The target is a response regulator from Saccharicrinis aurantiacus.

Target sequence: MNNSIGILYVDDEPINLQLFKINLGNKYNIFTANSGSNALEVLAQFKKQINVIVSDFRMPKMNGIELINTAKLKYPSINCYMLTGFDTNKEIDEAIDKGTLNKCFRKPFNMVEIDYEMKAIGGSV

Starting minibinder: MSLAEQRRAALARFVEESGTLTILDMEDRGDVTYATVYDRLKRRTLVLQAYNHDGDVILELAPQ

Predicted complex (target, then binder):
């Protein structure tokens, strides 16, 4: 039985999608999306395989907070993370306070931090 | 294979497999290797960085 965590990484920069997959694909089951709407399509198609969303904040049309709010309504048990290149703002802080967002990682992404969080999820029974 | 050789090989393979990037320069600075690359699709120069973590090589866009 495959016990790999399924991670949906969402970022409108194609190189970031490729880098995330290369860096994490040996350990985790990586899905990628290039927009919020694309992420929702991928999530609907692979909902049983995706346990985690990691999203960039600044994306055209649907930002990362709008995405995680929508995803949590449809899939309440999914774990959501943000990966952003700027300091937190009120939307991000509120999402963390409400538990909608588990944590906000900083760009450039830190494999050590991501790996630590994924191991904590994998250790939950 | 040395840690630096691993970083350089990973960067080279990523660029080759991308189909759109070309290495312009590669430099080791301590435990990090940097590759300056040209992105043919978006017509821009980027810097990638590579470091070793727990037996793996991690690739990132360099800050800024």
């Amino acid at each position: 039985m495959n016990n790999s965590i399924g991670i949906l990484y969402v970022d409108d920069e194609p190189i970031n999608l490729q880098l995330f997959k290369i860096n994490l694909g040996n350990k985790y089951n990586i899905f990628t999306a290039n927009s919020g709407s694309n992420a929702l399509e991928v999530l609907a198609q692979f909902k049983k395989q995706i346990n985690v969303i990691v999203s960039d904040f600044r994306m055209p049309k649907m930002n990362g907070i709008e995405l995680i709010n929508t995803a949590k309504l449809k899939y309440p048990s999914i774990n959501c993370y943000m990966l952003t290149g700027f300091d937190t703002n009120k939307e991000i802080d509120e999402a963390i306070d409400k538990g909608t967002l588990n944590k906000c990682f900083r760009k450039p992404f830190n494999m050590v931090e991501i790996d630590y969080e994924m191991k904590a999820i994998g250790g939950s029974v | 294979m040395s840690l630096a050789e691993q970083r350089r090989a990973a960067l080279a393979r990523f660029v080759e497999e991308s189909g759109t990037l070309t290495i312009l320069d590669m430099e080791d600075r301590g435990d990090v290797t940097y590759a300056t690359v040209y992105d043919r699709l978006k017509r821009r120069t980027l810097v990638l960085q590579a470091y070793n973590h727990d037996g793996d090589v991690i690739l990132e866009l360099a800050p800024q």

The structures and binding effects described here may be plausible, but all are computed predictions, not measurements.

## L59→N

How is binding affected by L59→N?

Prediction: Negatively, and by a lot. In the starting design, our first baseline, L59 sits on the binder's fourth strand and makes a backbone hydrogen bond to the target's N23. With asparagine there, the binder has no reliable placement on the target. Asparagine has the same backbone, so the loss of leucine's greasy side chain is the likelier cause.

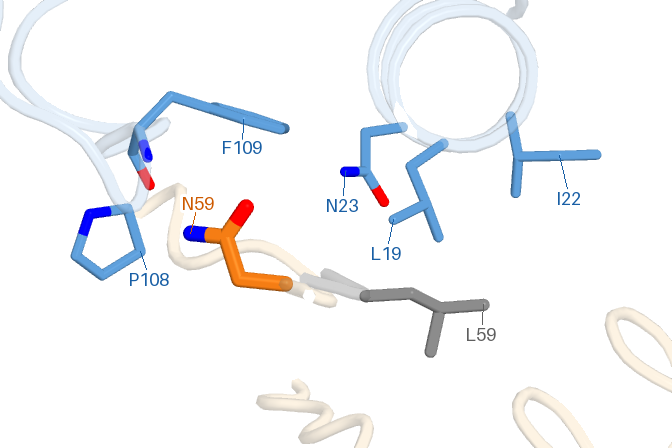
L59→N laid onto the baseline pose, with the old side chain in gray, the new one in orange, and target residues including L19, I22 and N23 in blue. In every panel, a dashed line is a polar contact in that particular model; the text follows the consensus of the predictions, so the two can differ.

## L59→F

Does L59→F make a better binder, a worse one, or an equivalent one?

Prediction: A worse binder. Where leucine's backbone bonds to the target's N23, the mutant's contacts are uncertain because it has no convincing bound arrangement. Phenylalanine is hydrophobic too, which suggests that shape matters and a rigid ring fits poorly.

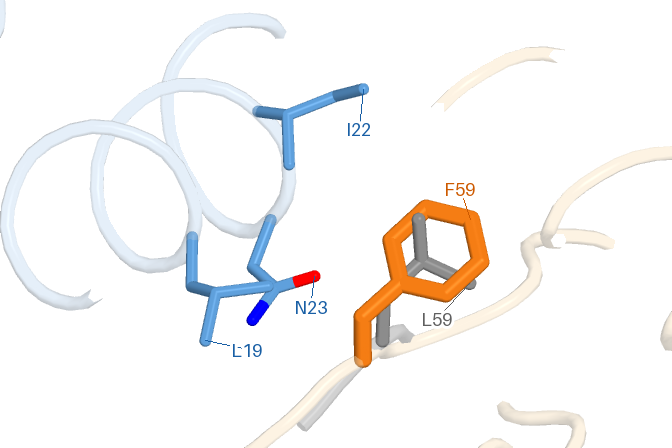
L59→F beside target residues L19, I22 and N23.

## P63→M

Is P63→M favourable or unfavourable for binding?

Prediction: Strongly unfavourable. P63, in a loop at the binder's tail, rests against the target's P108. The methionine mutant cannot be positioned with confidence. Proline restricts the backbone and offers a compact surface, and a long, flexible side chain may give up both advantages.

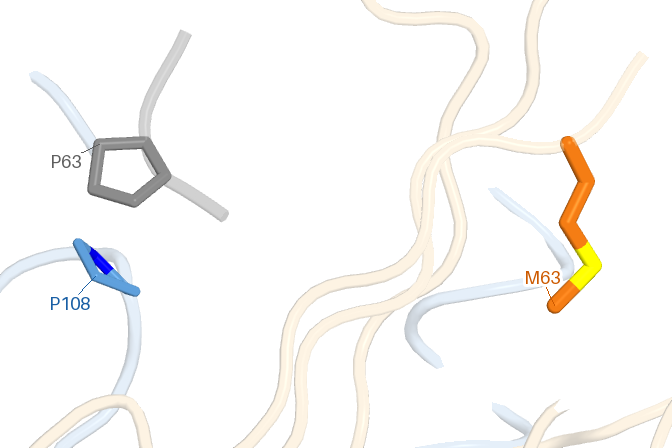
P63→M overlaid on the baseline pose, next to the target's P108.

## L61→I

What does L61→I do to binding?

Prediction: It hurts badly. L61, on the binder's fourth strand, only grazes the target's N16, L19 and P108, yet the mutant has no dependable binding mode. Isoleucine branches closer to the backbone, but such light contacts don't explain so large an effect.

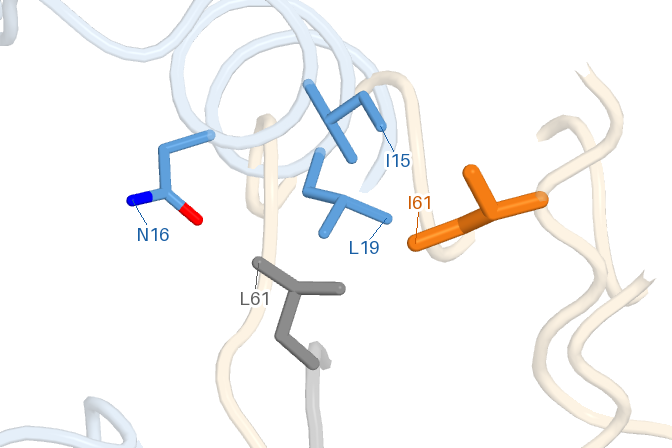
L61→I superimposed on the baseline pose, with target residues I15, N16 and L19.

## F14→Y

Is the binder better, worse or equivalent with F14→Y?

Prediction: Better. F14, on the binder's first helix, lies against the target's Q18, L19 and I22. Tyrosine keeps the packing with L19 and I22 and makes a hydrogen bond to Q18. A ring with a polar tip seems well suited to this greasy patch with a polar edge.

Elsewhere, binder residues L59, E60 and L61 gain contact with the target's L19, P108 and E13, respectively, while the binder's K42 loses its salt bridge to E13. This mutant becomes the baseline.

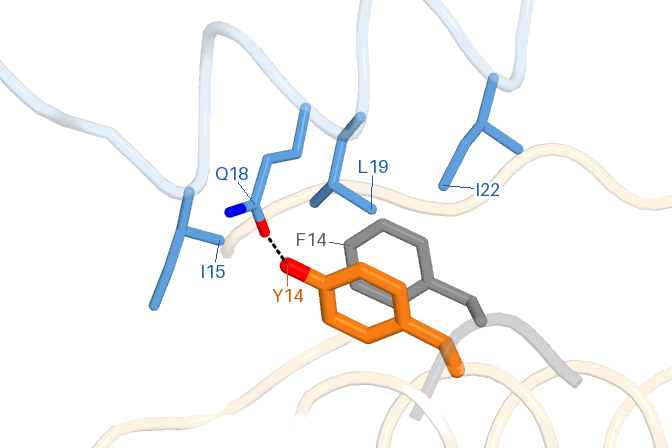
F14→Y among target residues I15, Q18, L19 and I22.

## R43→E

Does R43→E count as favourable or unfavourable?

Prediction: Very unfavourable. R43, on the binder's third strand, has no consistent contact with the target, but reversing its charge leaves the complex ill-defined. Direct contacts offer no explanation. Repulsion from the target's nearby D12 and E13 is one possibility.

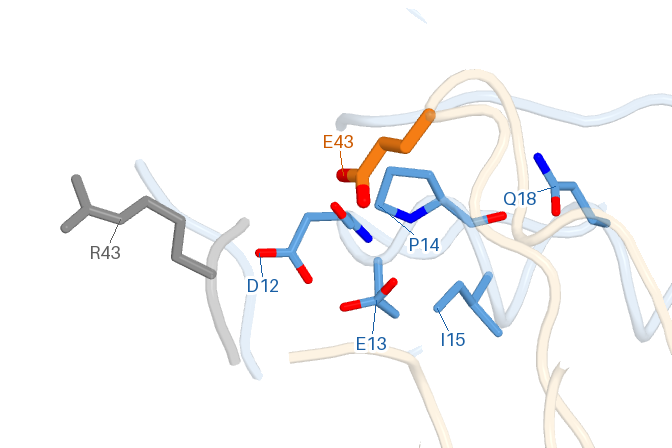
R43→E laid onto the baseline pose, with target residues D12, E13, P14, I15 and Q18.

## Y14→L

How does binding respond to Y14→L?

Prediction: Very negatively. Leucine on the binder's helix still touches the target's Q18, L19 and I22, but cannot make tyrosine's hydrogen bond to Q18. Binder residues L59, E60 and L61 also lose their packing against the target's L19, F109 and E13, respectively. The tyrosine may therefore help seat the fourth strand, and it stays.

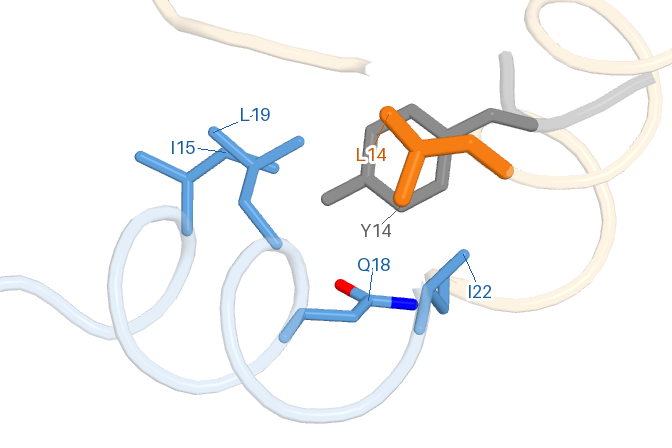
Y14→L facing target residues I15, Q18, L19 and I22.

## E60→Q

Evaluate E60→Q: better binder, worse binder, or equivalent?

Prediction: Better binder. E60, on the binder's fourth strand, leans on the target's P108 and F109 and hydrogen-bonds to the F109 backbone. Glutamine keeps that bond, though the packing drops away in this model. A neutral amide probably pays less than a charged carboxylate for shedding water beside these nonpolar residues. Q60 joins Y14 in the baseline.

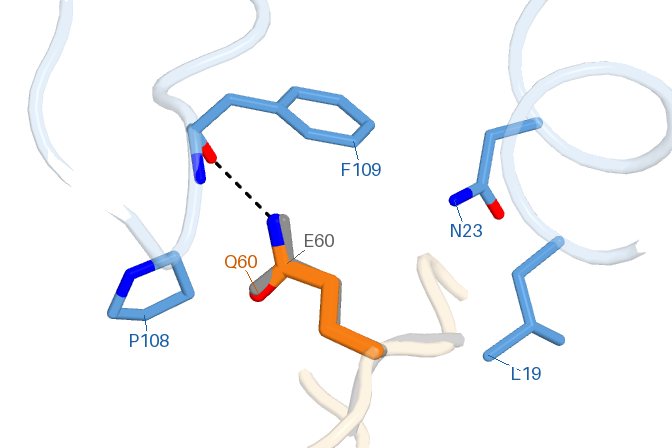
E60→Q with target residues L19, N23, P108 and F109.

## L59→M

Is L59→M a favourable swap or an unfavourable one?

Prediction: Favourable. Like leucine, methionine on the fourth strand presses against the target's L19 and makes the backbone hydrogen bond to N23. The binder's K42 meanwhile loses its packing with the target's P14, so the contacts don't account for the gain. Perhaps a flexible hydrophobic chain fits more comfortably than branched leucine, bulky phenylalanine or polar asparagine. M59 is carried forward.

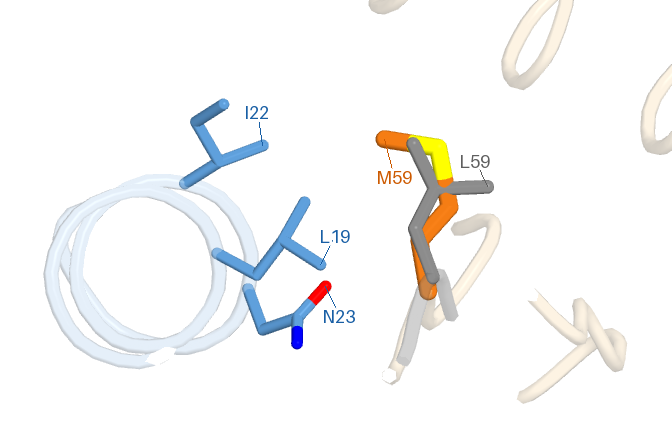
L59→M alongside target residues L19, I22 and N23.

## L21→V

How is binding affected by L21→V?

Prediction: Negatively. L21, on the binder's first strand, packs against the target's I15, which the shorter valine hardly reaches. The binder's Y14 gains packing with the target's Q18, and the binder's K42 regains its salt bridge to the target's E13, but the binder's acidic D39 also comes close to that glutamate. Lost packing and charge repulsion plausibly outweigh the gains.

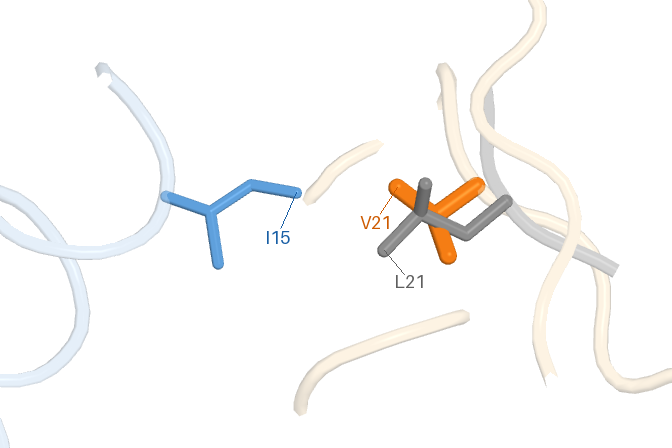
L21→V near the target's I15.

## R44→H

Does R44→H leave the binder better, worse or equivalent?

Prediction: Much worse. R44, on the binder's third strand, forms a salt bridge with the target's E13. With histidine, no trustworthy complex emerges. Histidine is shorter and mostly uncharged at neutral pH, so it probably lacks both the reach and the charge for this pairing.

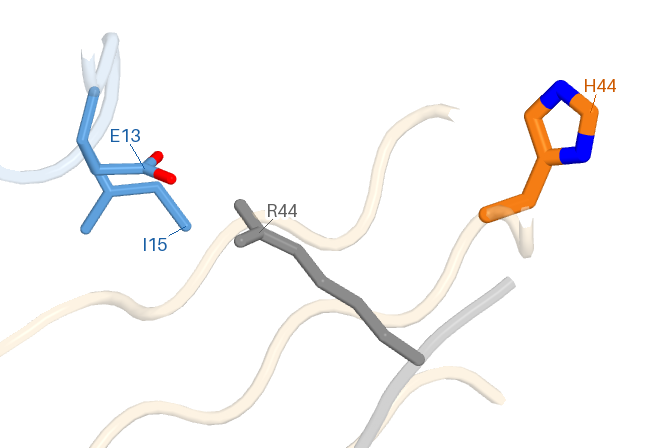
R44→H overlaid on the baseline pose, with target residues E13 and I15.

## L48→R

Does L48→R work for binding or against it?

Prediction: Heavily against. L48, on the binder's third strand, just brushes the target's I15 and L19, and the arginine mutant finds no clear seat on the target. A long, charged side chain is likely hard to accommodate among these hydrophobic neighbours.

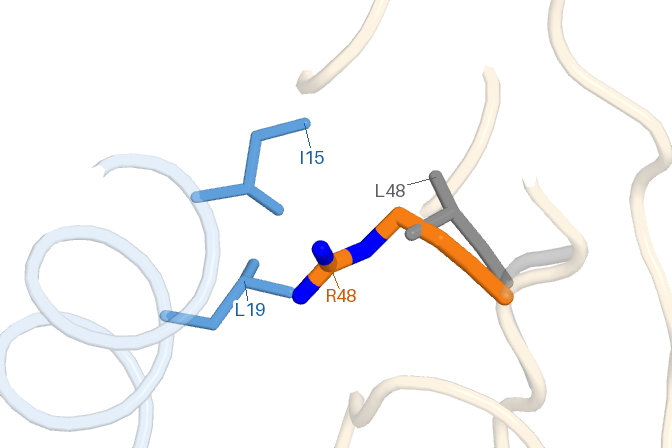
L48→R placed on the baseline pose, beside target residues I15 and L19.

## K42→R

How is binding changed by K42→R?

Prediction: It isn't, really. K42, in a binder loop, only skims the target's E13 and P14. Arginine keeps the positive charge and settles against P14, while the binder's L21 loses its packing with the target's I15. The changes may cancel out, and the baseline keeps lysine.

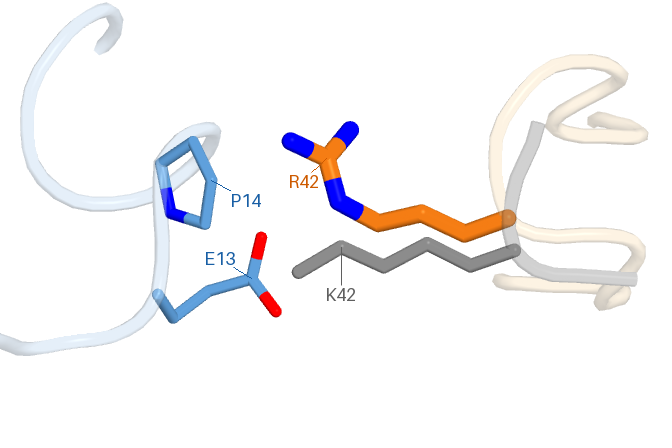
K42→R next to target residues E13 and P14.

## I58→V

Is the I58→V mutant a better, worse or equivalent binder?

Prediction: Equivalent. I58, on the binder's fourth strand, nestles against the target's N23, F109 and M111, and valine reaches the same residues. Both are hydrophobic and branch near the backbone, so isoleucine's extra carbon seems dispensable. With nothing gained, I58 stays.

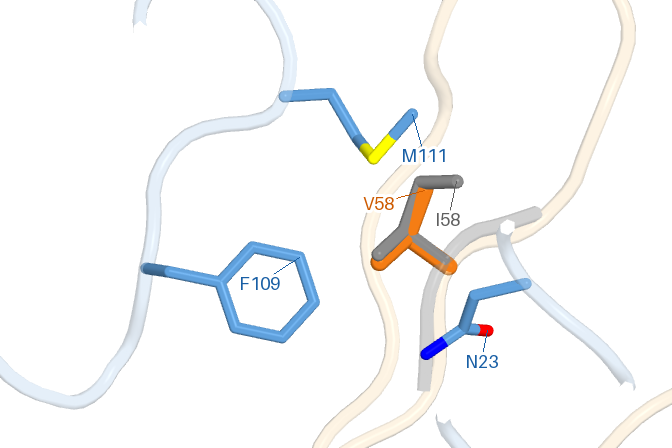
I58→V among target residues N23, F109 and M111.

## L48→W

Is L48→W favourable or unfavourable for binding?

Prediction: Highly unfavourable. Leucine's light touch on the target's I15 and L19 gives way to a complex with no settled geometry. Tryptophan is largely nonpolar, so charge cannot be the whole story at this third-strand position. It and arginine are both larger than leucine, and may crowd the interface or the binder's own fold.

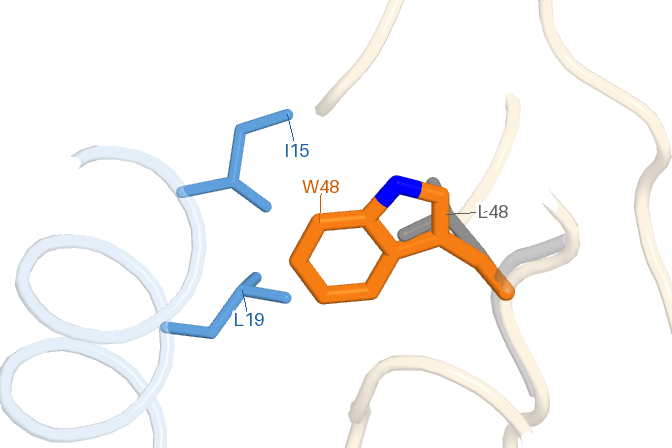
L48→W superimposed on the baseline pose, with target residues I15 and L19.

## I58→H

Which way does I58→H move binding?

Prediction: Downward. Histidine keeps isoleucine's contacts with the target's N23 and M111 but loses F109. The binder's Y51 also loses its hydrogen bond to that residue's backbone. Since valine is tolerated, this spot appears to prefer a compact hydrophobic side chain to a polar ring.

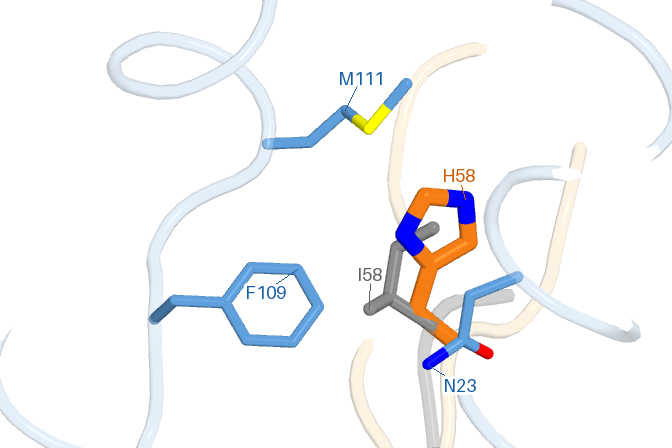
I58→H facing target residues N23, F109 and M111.

## M59→E

Evaluate M59→E: better binder, worse binder, or equivalent?

Prediction: A far worse binder. The binder's M59 covers the target's L19 and bonds through its backbone to N23, whereas the glutamate mutant has no reliable bound position. Burying a charge against leucine is probably costly, in keeping with the poor result for polar asparagine here.

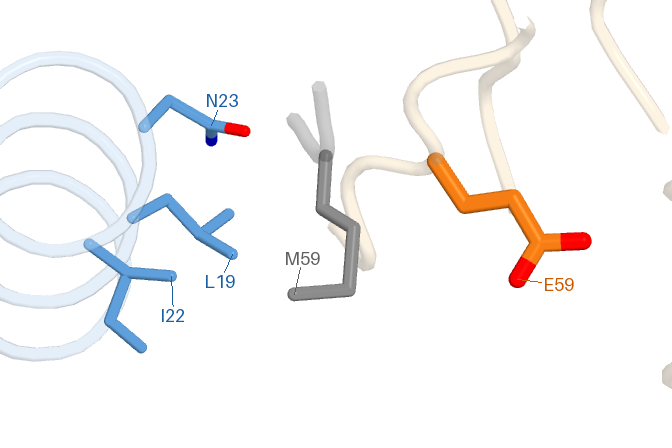
M59→E laid onto the baseline pose, with target residues L19, I22 and N23.

## What this target wants

The best design carries F14→Y/L59→M/E60→Q. It is predicted to be a far better binder than the starting design, with a confidently modelled interface.

Final sequence: MSLAEQRRAALARYVEESGTLTILDMEDRGDVTYATVYDRLKRRTLVLQAYNHDGDVIMQLAPQ

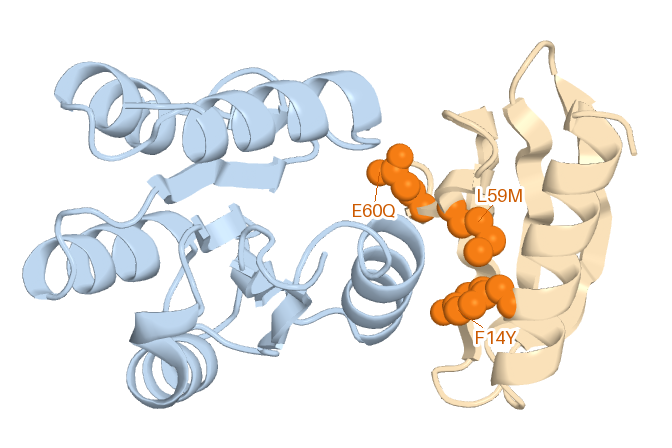
The whole final complex, with the target in pale blue, the binder in pale orange and the side chains of F14→Y/L59→M/E60→Q as orange spheres.

The predictions favour a binder that covers the target's hydrophobic I15, L19 and I22 with closely fitted side chains. On the binder, that means tyrosine at 14, which also hydrogen-bonds to the target's Q18, methionine at 59, and leucines at 21, 48 and 61.

Around the target's P108, F109 and M111, they favour isoleucine or valine at binder position 58, neutral glutamine at 60 and proline at 63. The binder's Y51 and Q60 hydrogen-bond to the target's backbone here, and the binder's H53 bonds to the target's D115, though positions 51 and 53 are untested. Opposite the target's E13, arginine at binder position 44 supplies a salt bridge, while either lysine or arginine serves at 42.

The binder changes expected to weaken binding are polar, charged or aromatic side chains at 59, extra bulk at 48, histidine at 44 or 58, glutamate at 43, methionine at 63, and smaller side chains at 14 or 21. Light contact is no guarantee that a position is free to change: at 61, even trading leucine for isoleucine carries a large predicted cost.